Side-chain swaps in a nanobody designed against a Streptomyces DUF1048 protein

The target was a DUF1048 domain-containing protein from Streptomyces, or possibly a single domain of it. Its site was a largely helical surface on which hydrophobic side chains lay among acidic ones, with loop residues at the margins.

Target sequence: MGIQDIIEGKKQWRAHTARVKALPPDYRIVYKEMQKYLFKVGPIDLPDGPLLPGIVDFFETGAAAGKGVLELIGNDVAAFCDDLIKDAPTHADVYQASLNGGPGTAVK

Starting nanobody (VHH): EVQLVESGGGLVQAGGSLRLSCAASGSISSSIFMGWYRQAPGKQRVVVASIFRETRIVYSNSVKGRFTISRDNAKNTVYLQMNSLKPEDTAVYYCWLLLSPGDEYWGQGTQVTVSS

Predicted starting complex, target first:
Amino acid sequence: MGIQDIIEGKKQWRAHTARVKALPPDYRIVYKEMQKYLFKVGPIDLPDGPLLPGIVDFFETGAAAGKGVLELIGNDVAAFCDDLIKDAPTHADVYQASLNGGPGTAVK
Amino acid sequence: EVQLVESGGGLVQAGGSLRLSCAASGSISSSIFMGWYRQAPGKQRVVVASIFRETRIVYSNSVKGRFTISRDNAKNTVYLQMNSLKPEDTAVYYCWLLLSPGDEYWGQGTQVTVSS
């Protein structure tokens, strides 16, 4: 990872945040709730990975089509979040492994 | 590792139709998202159509009613049927797959050119 990759990542995150702020209120509320949950228990690479941008792409498209957020993702927001992260290593999984195995086993 | 190969692009007159295919080298049945994006010259890559799992489909307003996304899990292929094509649909079209939260894949793109 070079300096250019770090600069591009910060630029992308700022653009991502602006897109979220531009969402309709119902979408913003659900996205923020989702983001809080996913940052606690979600994949290690969540901030730098493709999941959050992919979700915003989907939300923007649904909102522009006039769909309500729950019409788009269903009534059970927690189920939607769990579906997004199933079978992926999470912060909790990695943190627990480091506690169980010590420094040499929680690499990567 | 999954590879995506787009096909079906080309030159077509306004009002015409094209069908894009995106063949995946592995199973797509458990994907989180599958979609088509496009990038016109000098523009950012934008969503054309997207499927969340197997249950939710969205289209950009500019293609709604003209384009249809579909998937065939047995063939590990995603399609984009493009009808009533307009010059403003001219772009490189990319297939996108999010297989798991950290596993996204892009095709190399296929050019669609719609002449007036």
């Amino acid at each position: 990872m070079g300096i250019q990759d770090i600069i591009e990542g910060k630029k992308q995150w700022r653009a991502h945040t602006a897109r979220v702020k531009a969402l309709p209120p119902d979408y913003r509320i659900v996205y923020k709730e989702m983001q809080k949950y996913l940052f606690k228990v979600g994949p290690i690479d969540l901030p730098d990975g493709p999941l959050l941008p992919g979700i915003v792409d989907f939300f923007e498209t649904g909102a522009a089509a006039g769909k309500g957020v729950l019409e788009l993702i269903g009534n059970d927001v927690a189920a939607f979040c769990d579906d997004l992260i199933k079978d992926a290593p999470t912060h909790a999984d990695v943190y627990q492994a480091s506690l169980n195995g010590g420094p040499g086993t929680a690499v990567k | 590792e999954v590879q995506l190969v787009e096909s079906g692009g080309g030159l077509v007159q306004a009002g015409g139709s094209l069908r894009l295919s995106c063949a995946a080298s592995g199973s797509i049945s458990s994907s989180i998202f599958m979609g088509w994006y496009r990038q016109a010259p000098g523009k950012q890559r934008v969503v054309v159509a997207s499927i969340f799992r197997e249950t939710r489909i969205v289209y950009s307003n500019s293609v709604k009613g003209r384009f249809t996304i579909s998937r065939d899990n047995a063939k590990n292929t995603v399609y984009l049927q493009m009808n009533s094509l307009k010059p403003e649909d001219t772009a490189v079209y990319y297939c996108w797959l999010l297989l798991s939260p950290g596993d996204e894949y892009w095709g190399q793109g296929t050019q669609v050119t719609v002449s007036s």

All structures and outcomes were computed rather than measured, so every effect on binding should be read as a prediction. Residues were numbered sequentially along each chain, not by an antibody scheme.

In the starting model, the binder's CDR1 and CDR2 loops covered a hydrophobic patch formed by target Ile55, Phe58, Leu72, Phe80 and Leu84. CDR3 lay against target Pro50 and Leu51, while the framework met target Asp57. Each trial applied one or two swaps to the running best and was compared with it.

1. V58T, in CDR2, scored far below the starting design. Binder Val58 had rested against target Phe58 and Thr61, whereas the threonine variant could not be placed reliably on the target. The two side chains have nearly the same shape, so the likely cost was a polar hydroxyl where a methyl had suited a hydrophobic contact. Valine stayed.

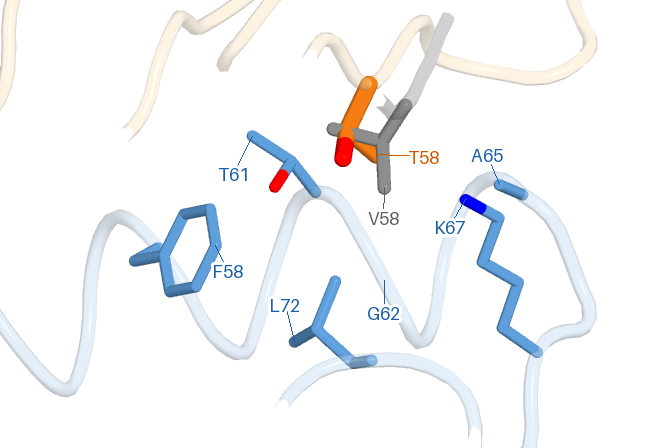
V58T beside target Phe58, Thr61 and Leu72, with the old side chain in gray, the new one in orange and target residues in blue. Each close-up shows one of several predicted models, with close polar atoms joined by dashes; the discussion ignores those that don't recur across predictions.

2. I32F, in CDR1, was predicted to bind far worse and was dropped. Binder Ile32 had leaned on target Leu84, and with phenylalanine there the model found no convincing arrangement of the complex. Both residues are hydrophobic, which suggested that the larger, flat ring was the wrong shape for this contact.

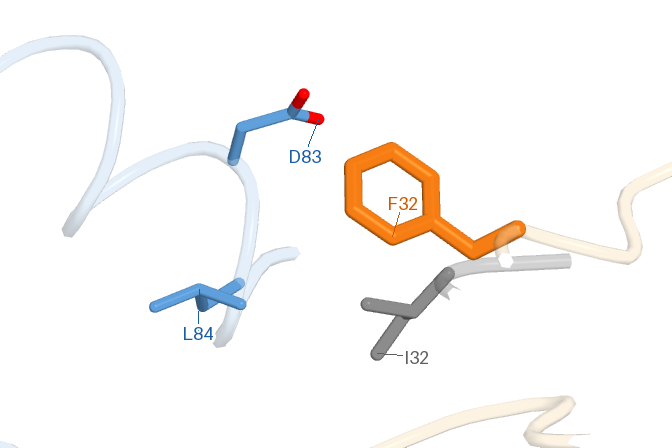
I32F near target Asp83 and Leu84, with the variant laid onto the earlier design's pose.

3. Y59N, in CDR2, scored about level with the running best and was not kept. Binder Tyr59 had only grazed target Thr61; asparagine brushed Thr61 and Ala65, and binder Asn61 gained packing against target Ala64. The aromatic ring apparently contributed little at this edge of the interface.

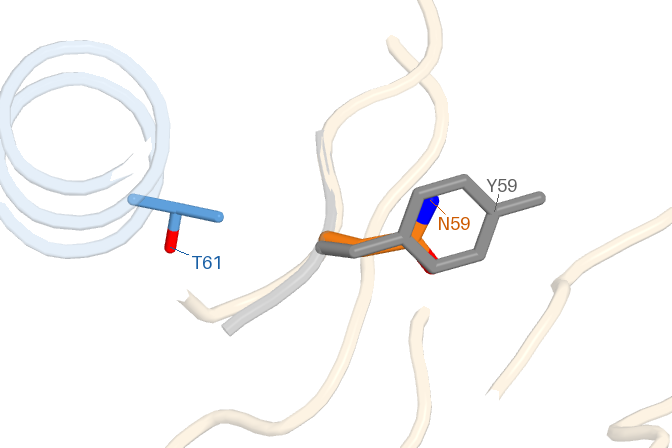
Y59N beside target Thr61.

4. R53Y, in CDR2, underperformed badly in silico. Binder Arg53 had formed a salt bridge with target Asp83 and a hydrogen bond to its backbone, despite lying against the similarly charged target Lys86. The tyrosine variant had no dependable docked structure. A neutral ring cannot form the salt bridge, a plausible reason for the loss, and arginine remained.

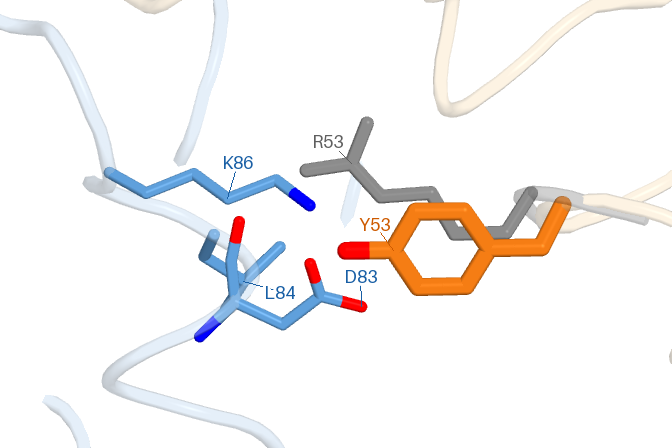
R53Y near target Asp83, Leu84 and Lys86, with the variant superimposed on the earlier design's pose.

5. R53G made the nanobody far less likely to bind, by the model, and was rejected. Glycine removed the side chain that had reached target Asp83, and no clear binding mode emerged. Because glycine adds no bulk, the missing arginine interactions explained this result and the previous one better than crowding did. Any relief from repulsion by target Lys86 seemed insufficient to compensate.

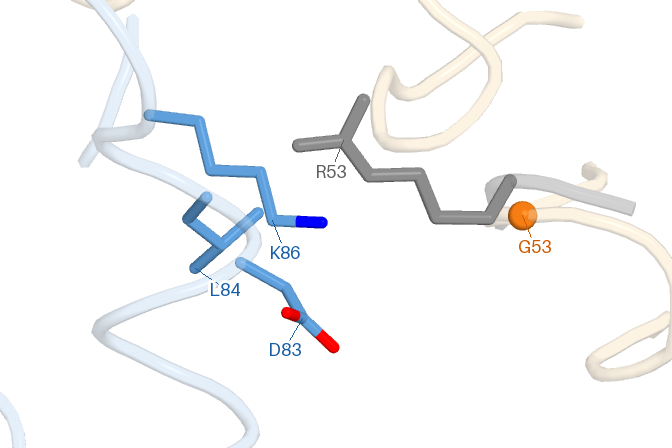
R53G with target Asp83, Leu84 and Lys86.

6. F33Y+I57V, spanning CDR1 and CDR2, scored far below the running best, and neither swap was kept. Binder Phe33 had nestled among target Gly54, Ile55, Phe58 and Leu84, while binder Ile57 had scarcely reached target Lys67. The variant's position on the target was uncertain. A hydroxyl pushed into hydrophobic surroundings was the more obvious suspect, but the two swaps were not tested separately.

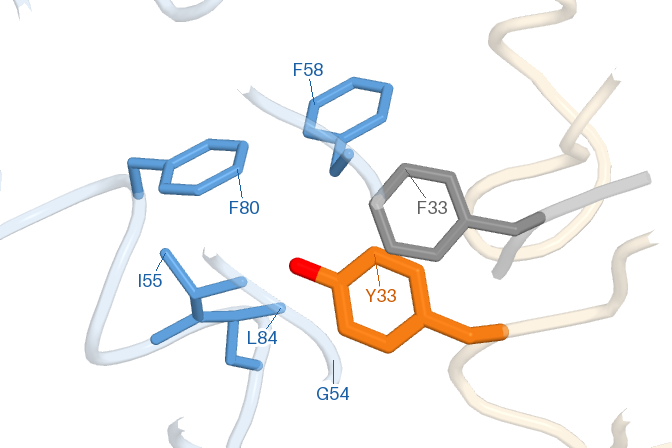
F33Y among target Gly54, Ile55, Phe58, Phe80 and Leu84.

7. With R56Y, in CDR2, the modelled interface deteriorated sharply. Binder Arg56 had lain against target Phe58 and Leu72 and hydrogen-bonded to the Leu72 backbone. Tyrosine gave no trustworthy complex, perhaps because its rigid ring could not follow the path of the flexible arginine. The starting design remained the running best.

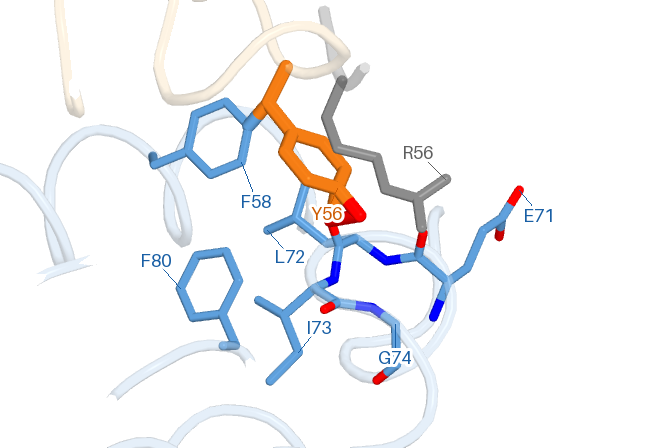
R56Y near target Phe58, Leu72 and Phe80.

8. R56T was predicted to bind better and became the running best. Binder Thr56 kept the packing against target Phe58 and Leu72, although arginine's hydrogen bond to the Leu72 backbone was absent from this model. The contacts alone did not explain the gain. One possibility was that a short side chain filled the space with less loss of flexibility than arginine and less bulk than tyrosine.

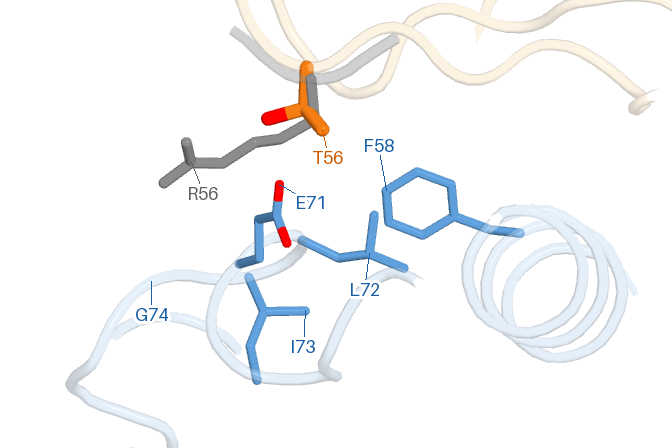
R56T beside target Phe58 and the stretch from Glu71 to Gly74.

9. F33L fell far below the new running best in silico and was discarded. In that design binder Phe33 contacted target Ile55 and Phe58, but leucine reached only Phe58. Binder Arg53 also lost its hydrogen bond to the backbone of target Asp83. New packing, of binder Ser50 on target Phe58 and binder Val58 on target Lys67, did not compensate. The position seemed to need phenylalanine's size and shape as well as its hydrophobicity.

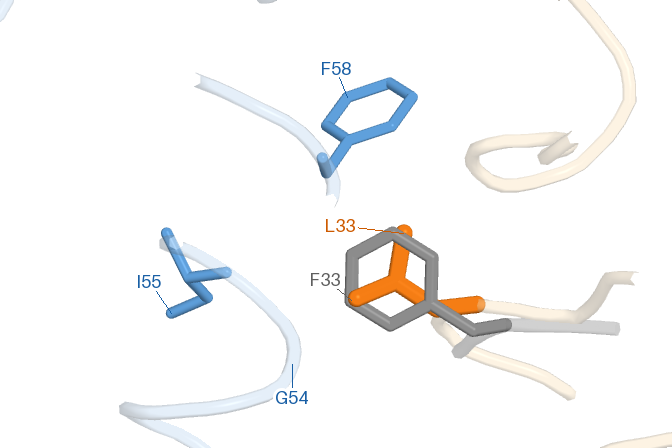
F33L with target Gly54, Ile55 and Phe58.

10. R53F was far less likely to bind, by the model, so arginine stayed. Phenylalanine could supply neither the salt bridge nor the side-chain hydrogen bond to target Asp83, and the variant settled into no reliable orientation. Its resemblance to R53Y argued that tyrosine's hydroxyl had not been the main problem.

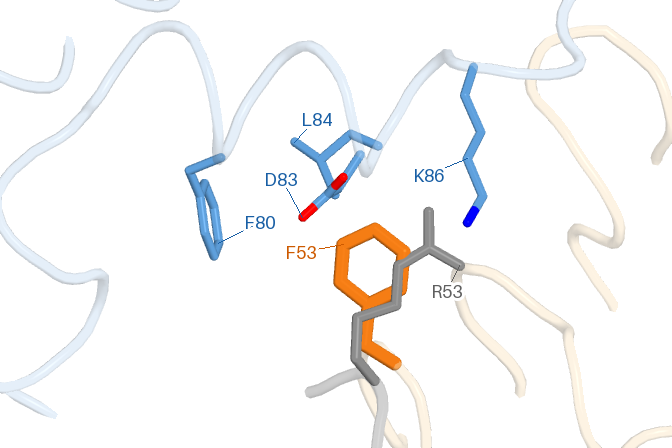
R53F near target Phe80, Asp83, Leu84 and Lys86.

11. T56V was predicted to bind far worse and was not adopted. Binder Thr56 had sat against target Phe58 and Leu72, but the valine variant could not be docked with confidence. Packing alone did not account for this, since the side chains are so similar in shape. Threonine's hydroxyl probably mattered, perhaps because the nearby target backbone favored a polar partner. The preference was the reverse of that at binder position 58.

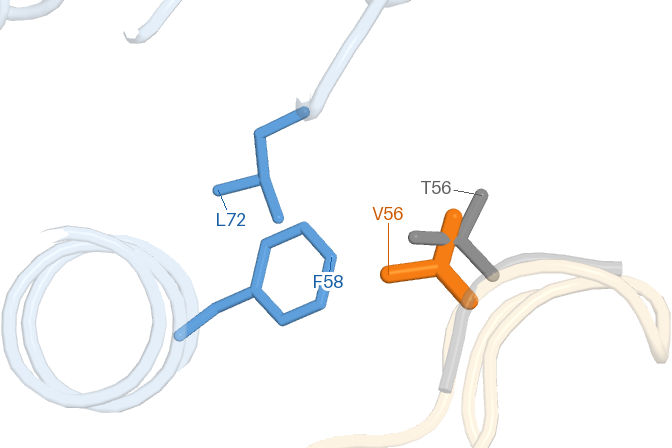
T56V beside target Phe58 and Leu72.

12. With G102L, in CDR3, the modelled interface improved, and the swap joined R56T in the running best. Binder Gly102 had made only glancing contact with target Pro50, whereas leucine packed against Asp45 in a target loop. The neighboring binder Pro101 lost its contact with target Pro43. The surface newly covered by leucine apparently outweighed that loss; even an acidic residue offers some carbon atoms to pack against.

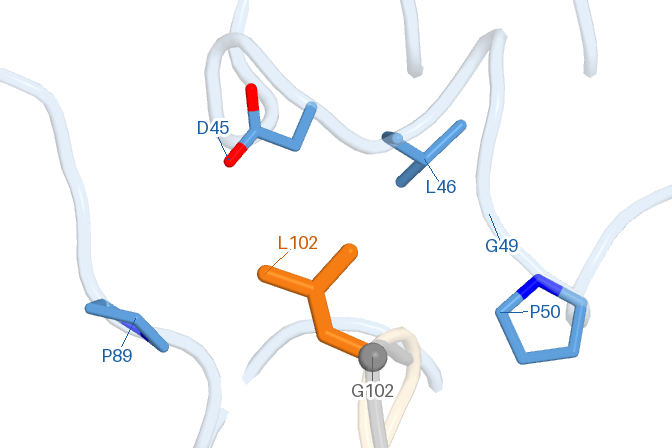
G102L near target Asp45, Leu46, Gly49 and Pro50.

13. F33D underperformed the running best by a wide margin in silico and was rejected. The ring of binder Phe33 had covered target Ile55 and Phe58, and aspartate left the complex poorly defined. It probably imposed two costs, removing nonpolar packing and placing a charge where it would have to shed water without finding a partner.

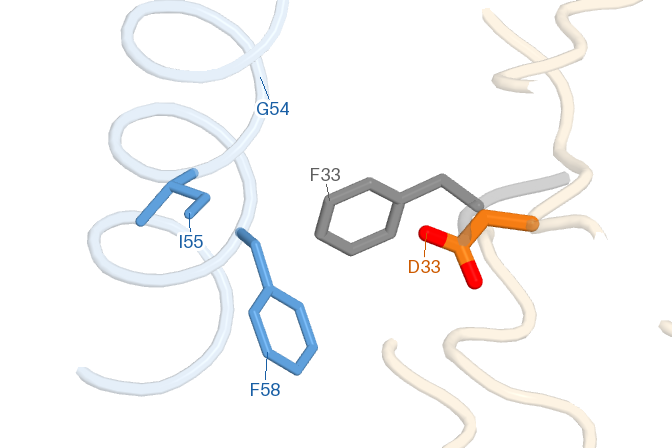
F33D near target Gly54, Ile55 and Phe58, with the variant overlaid on the earlier design's pose.

14. R53K scored below the running best, though less severely than the other swaps at this position, and was not kept. Lysine lost both the salt bridge and the backbone hydrogen bond to target Asp83, yet remained near the positive target Lys86. Binder Pro101 regained contact with target Pro43. Positive charge alone thus appeared insufficient, and arginine's longer reach and branched head, which can donate several hydrogen bonds, probably suited Asp83 better.

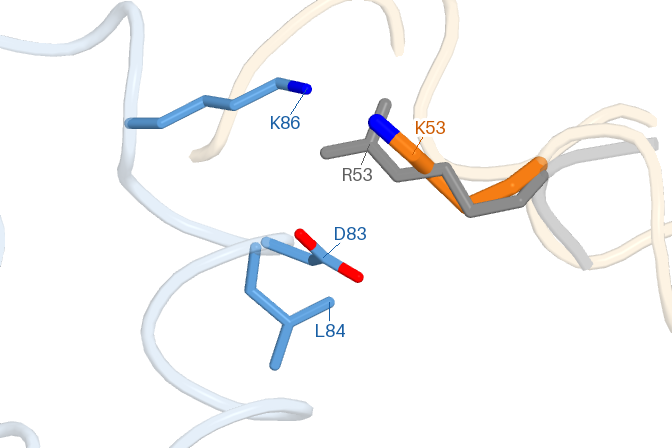
R53K with target Asp83, Leu84 and Lys86.

15. F52Y+D103T, in CDR2 and CDR3, outperformed the running best in silico, and both swaps were carried forward. Binder Phe52 had contacted target Phe58, Phe80 and Leu84. Tyrosine gave up Leu84, kept the other packing and added a hydrogen bond to target Asp83. Binder Asp103 had lacked a consistent contact, while threonine lightly touched target Pro50. Either the new hydrogen bond or the removal of a negative charge near an acidic target could have helped, and the trial could not apportion the credit.

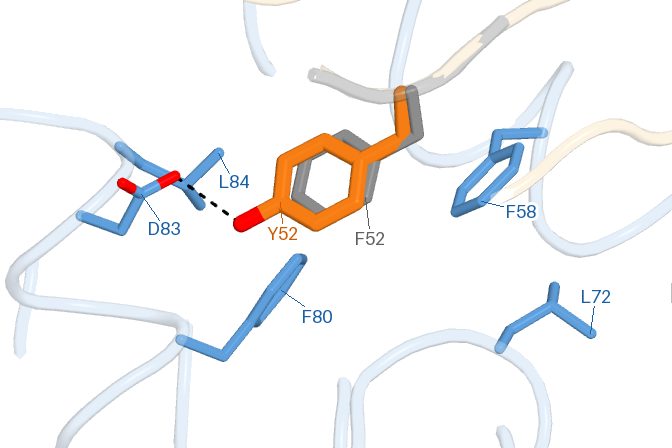
F52Y among target Phe58, Phe80, Asp83 and Leu84.

16. S50N, in CDR2, left predicted binding essentially unchanged. Binder Ser50 had no persistent partner on the target, and asparagine only skimmed target Asp57. The longer polar side chain seemed to add no useful interaction, so serine was retained.

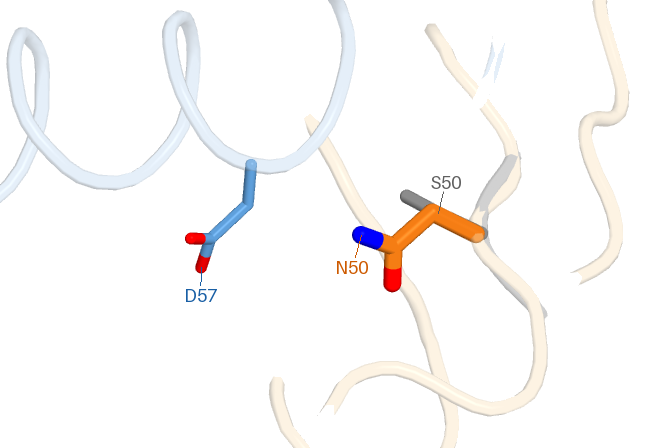
S50N beside target Asp57.

17. T55I, also in CDR2, was about as likely to bind as the running best, by the model, and was not kept. Neither threonine nor isoleucine made steady contact with the target. Extra hydrophobic surface presumably brought nothing where there was no partner to cover it.

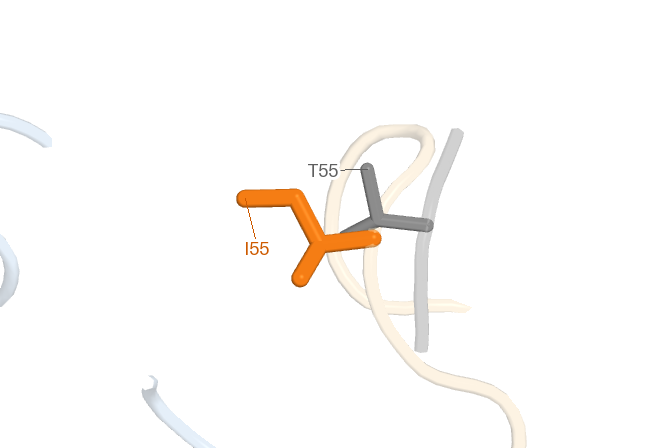
T55I, with no target residue close enough to be drawn.

18. T103S, in CDR3, scored on a par with the running best, which kept its threonine. Both side chains made only faint contact with target Pro50, suggesting that threonine's methyl group mattered little. As both are neutral, the result left open whether removing the original aspartate had helped.

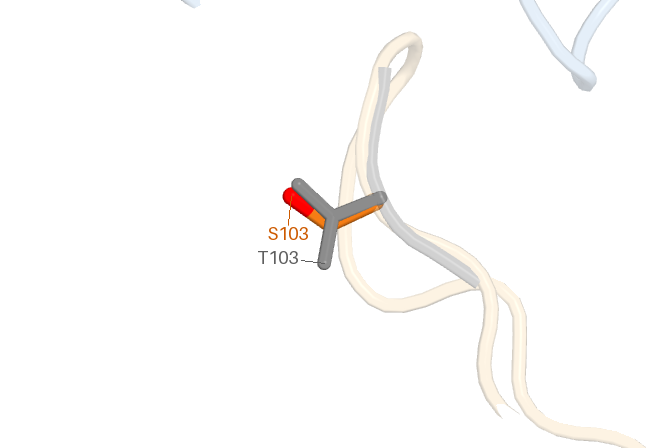
T103S, with no target residue near enough to appear.

The overall best design was the one from trial 15, carrying F52Y+R56T+G102L+D103T. It was predicted to bind far better than the starting nanobody, and its interface was modelled with confidence. In that model binder Thr56 hydrogen-bonded to the backbone of target Leu72, consistent with the suspected role of its hydroxyl, and binder Leu102 lay against both Pro43 and Asp45 of the target.

Final nanobody: EVQLVESGGGLVQAGGSLRLSCAASGSISSSIFMGWYRQAPGKQRVVVASIYRETTIVYSNSVKGRFTISRDNAKNTVYLQMNSLKPEDTAVYYCWLLLSPLTEYWGQGTQVTVSS

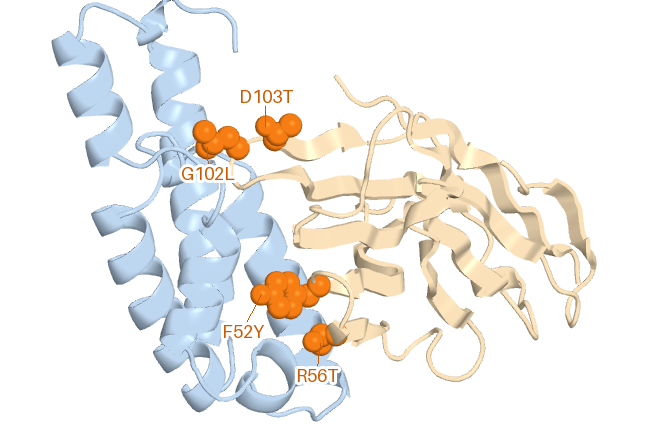
The whole final complex, with the target in pale blue, the binder in pale orange and the side chains that differ from the start as orange spheres.

Taken together, the predictions favored a binder that covered the hydrophobic patch around target Phe58 with closely fitting side chains and satisfied the polar groups at its rim. On the binder, that meant phenylalanine at 33, nonpolar valine at 58, isoleucine at 32 and a small, hydroxyl-bearing threonine at 56. Target Asp83 was best served by arginine at binder position 53. It also accepted a hydrogen bond from binder Tyr52, although that swap was assessed only together with D103T. Leucine at binder position 102 extended the interface onto a target loop, while positions 50, 55 and 59 tolerated the swaps tried and 103 accepted serine in place of threonine.

The predictions disfavored replacing binder Arg53, even with lysine, and putting a smaller or charged residue at 33. They also argued against an aromatic ring at binder position 32 or 56, and against treating valine and threonine as interchangeable at 56 or 58, where a single hydroxyl appeared to decide the fit.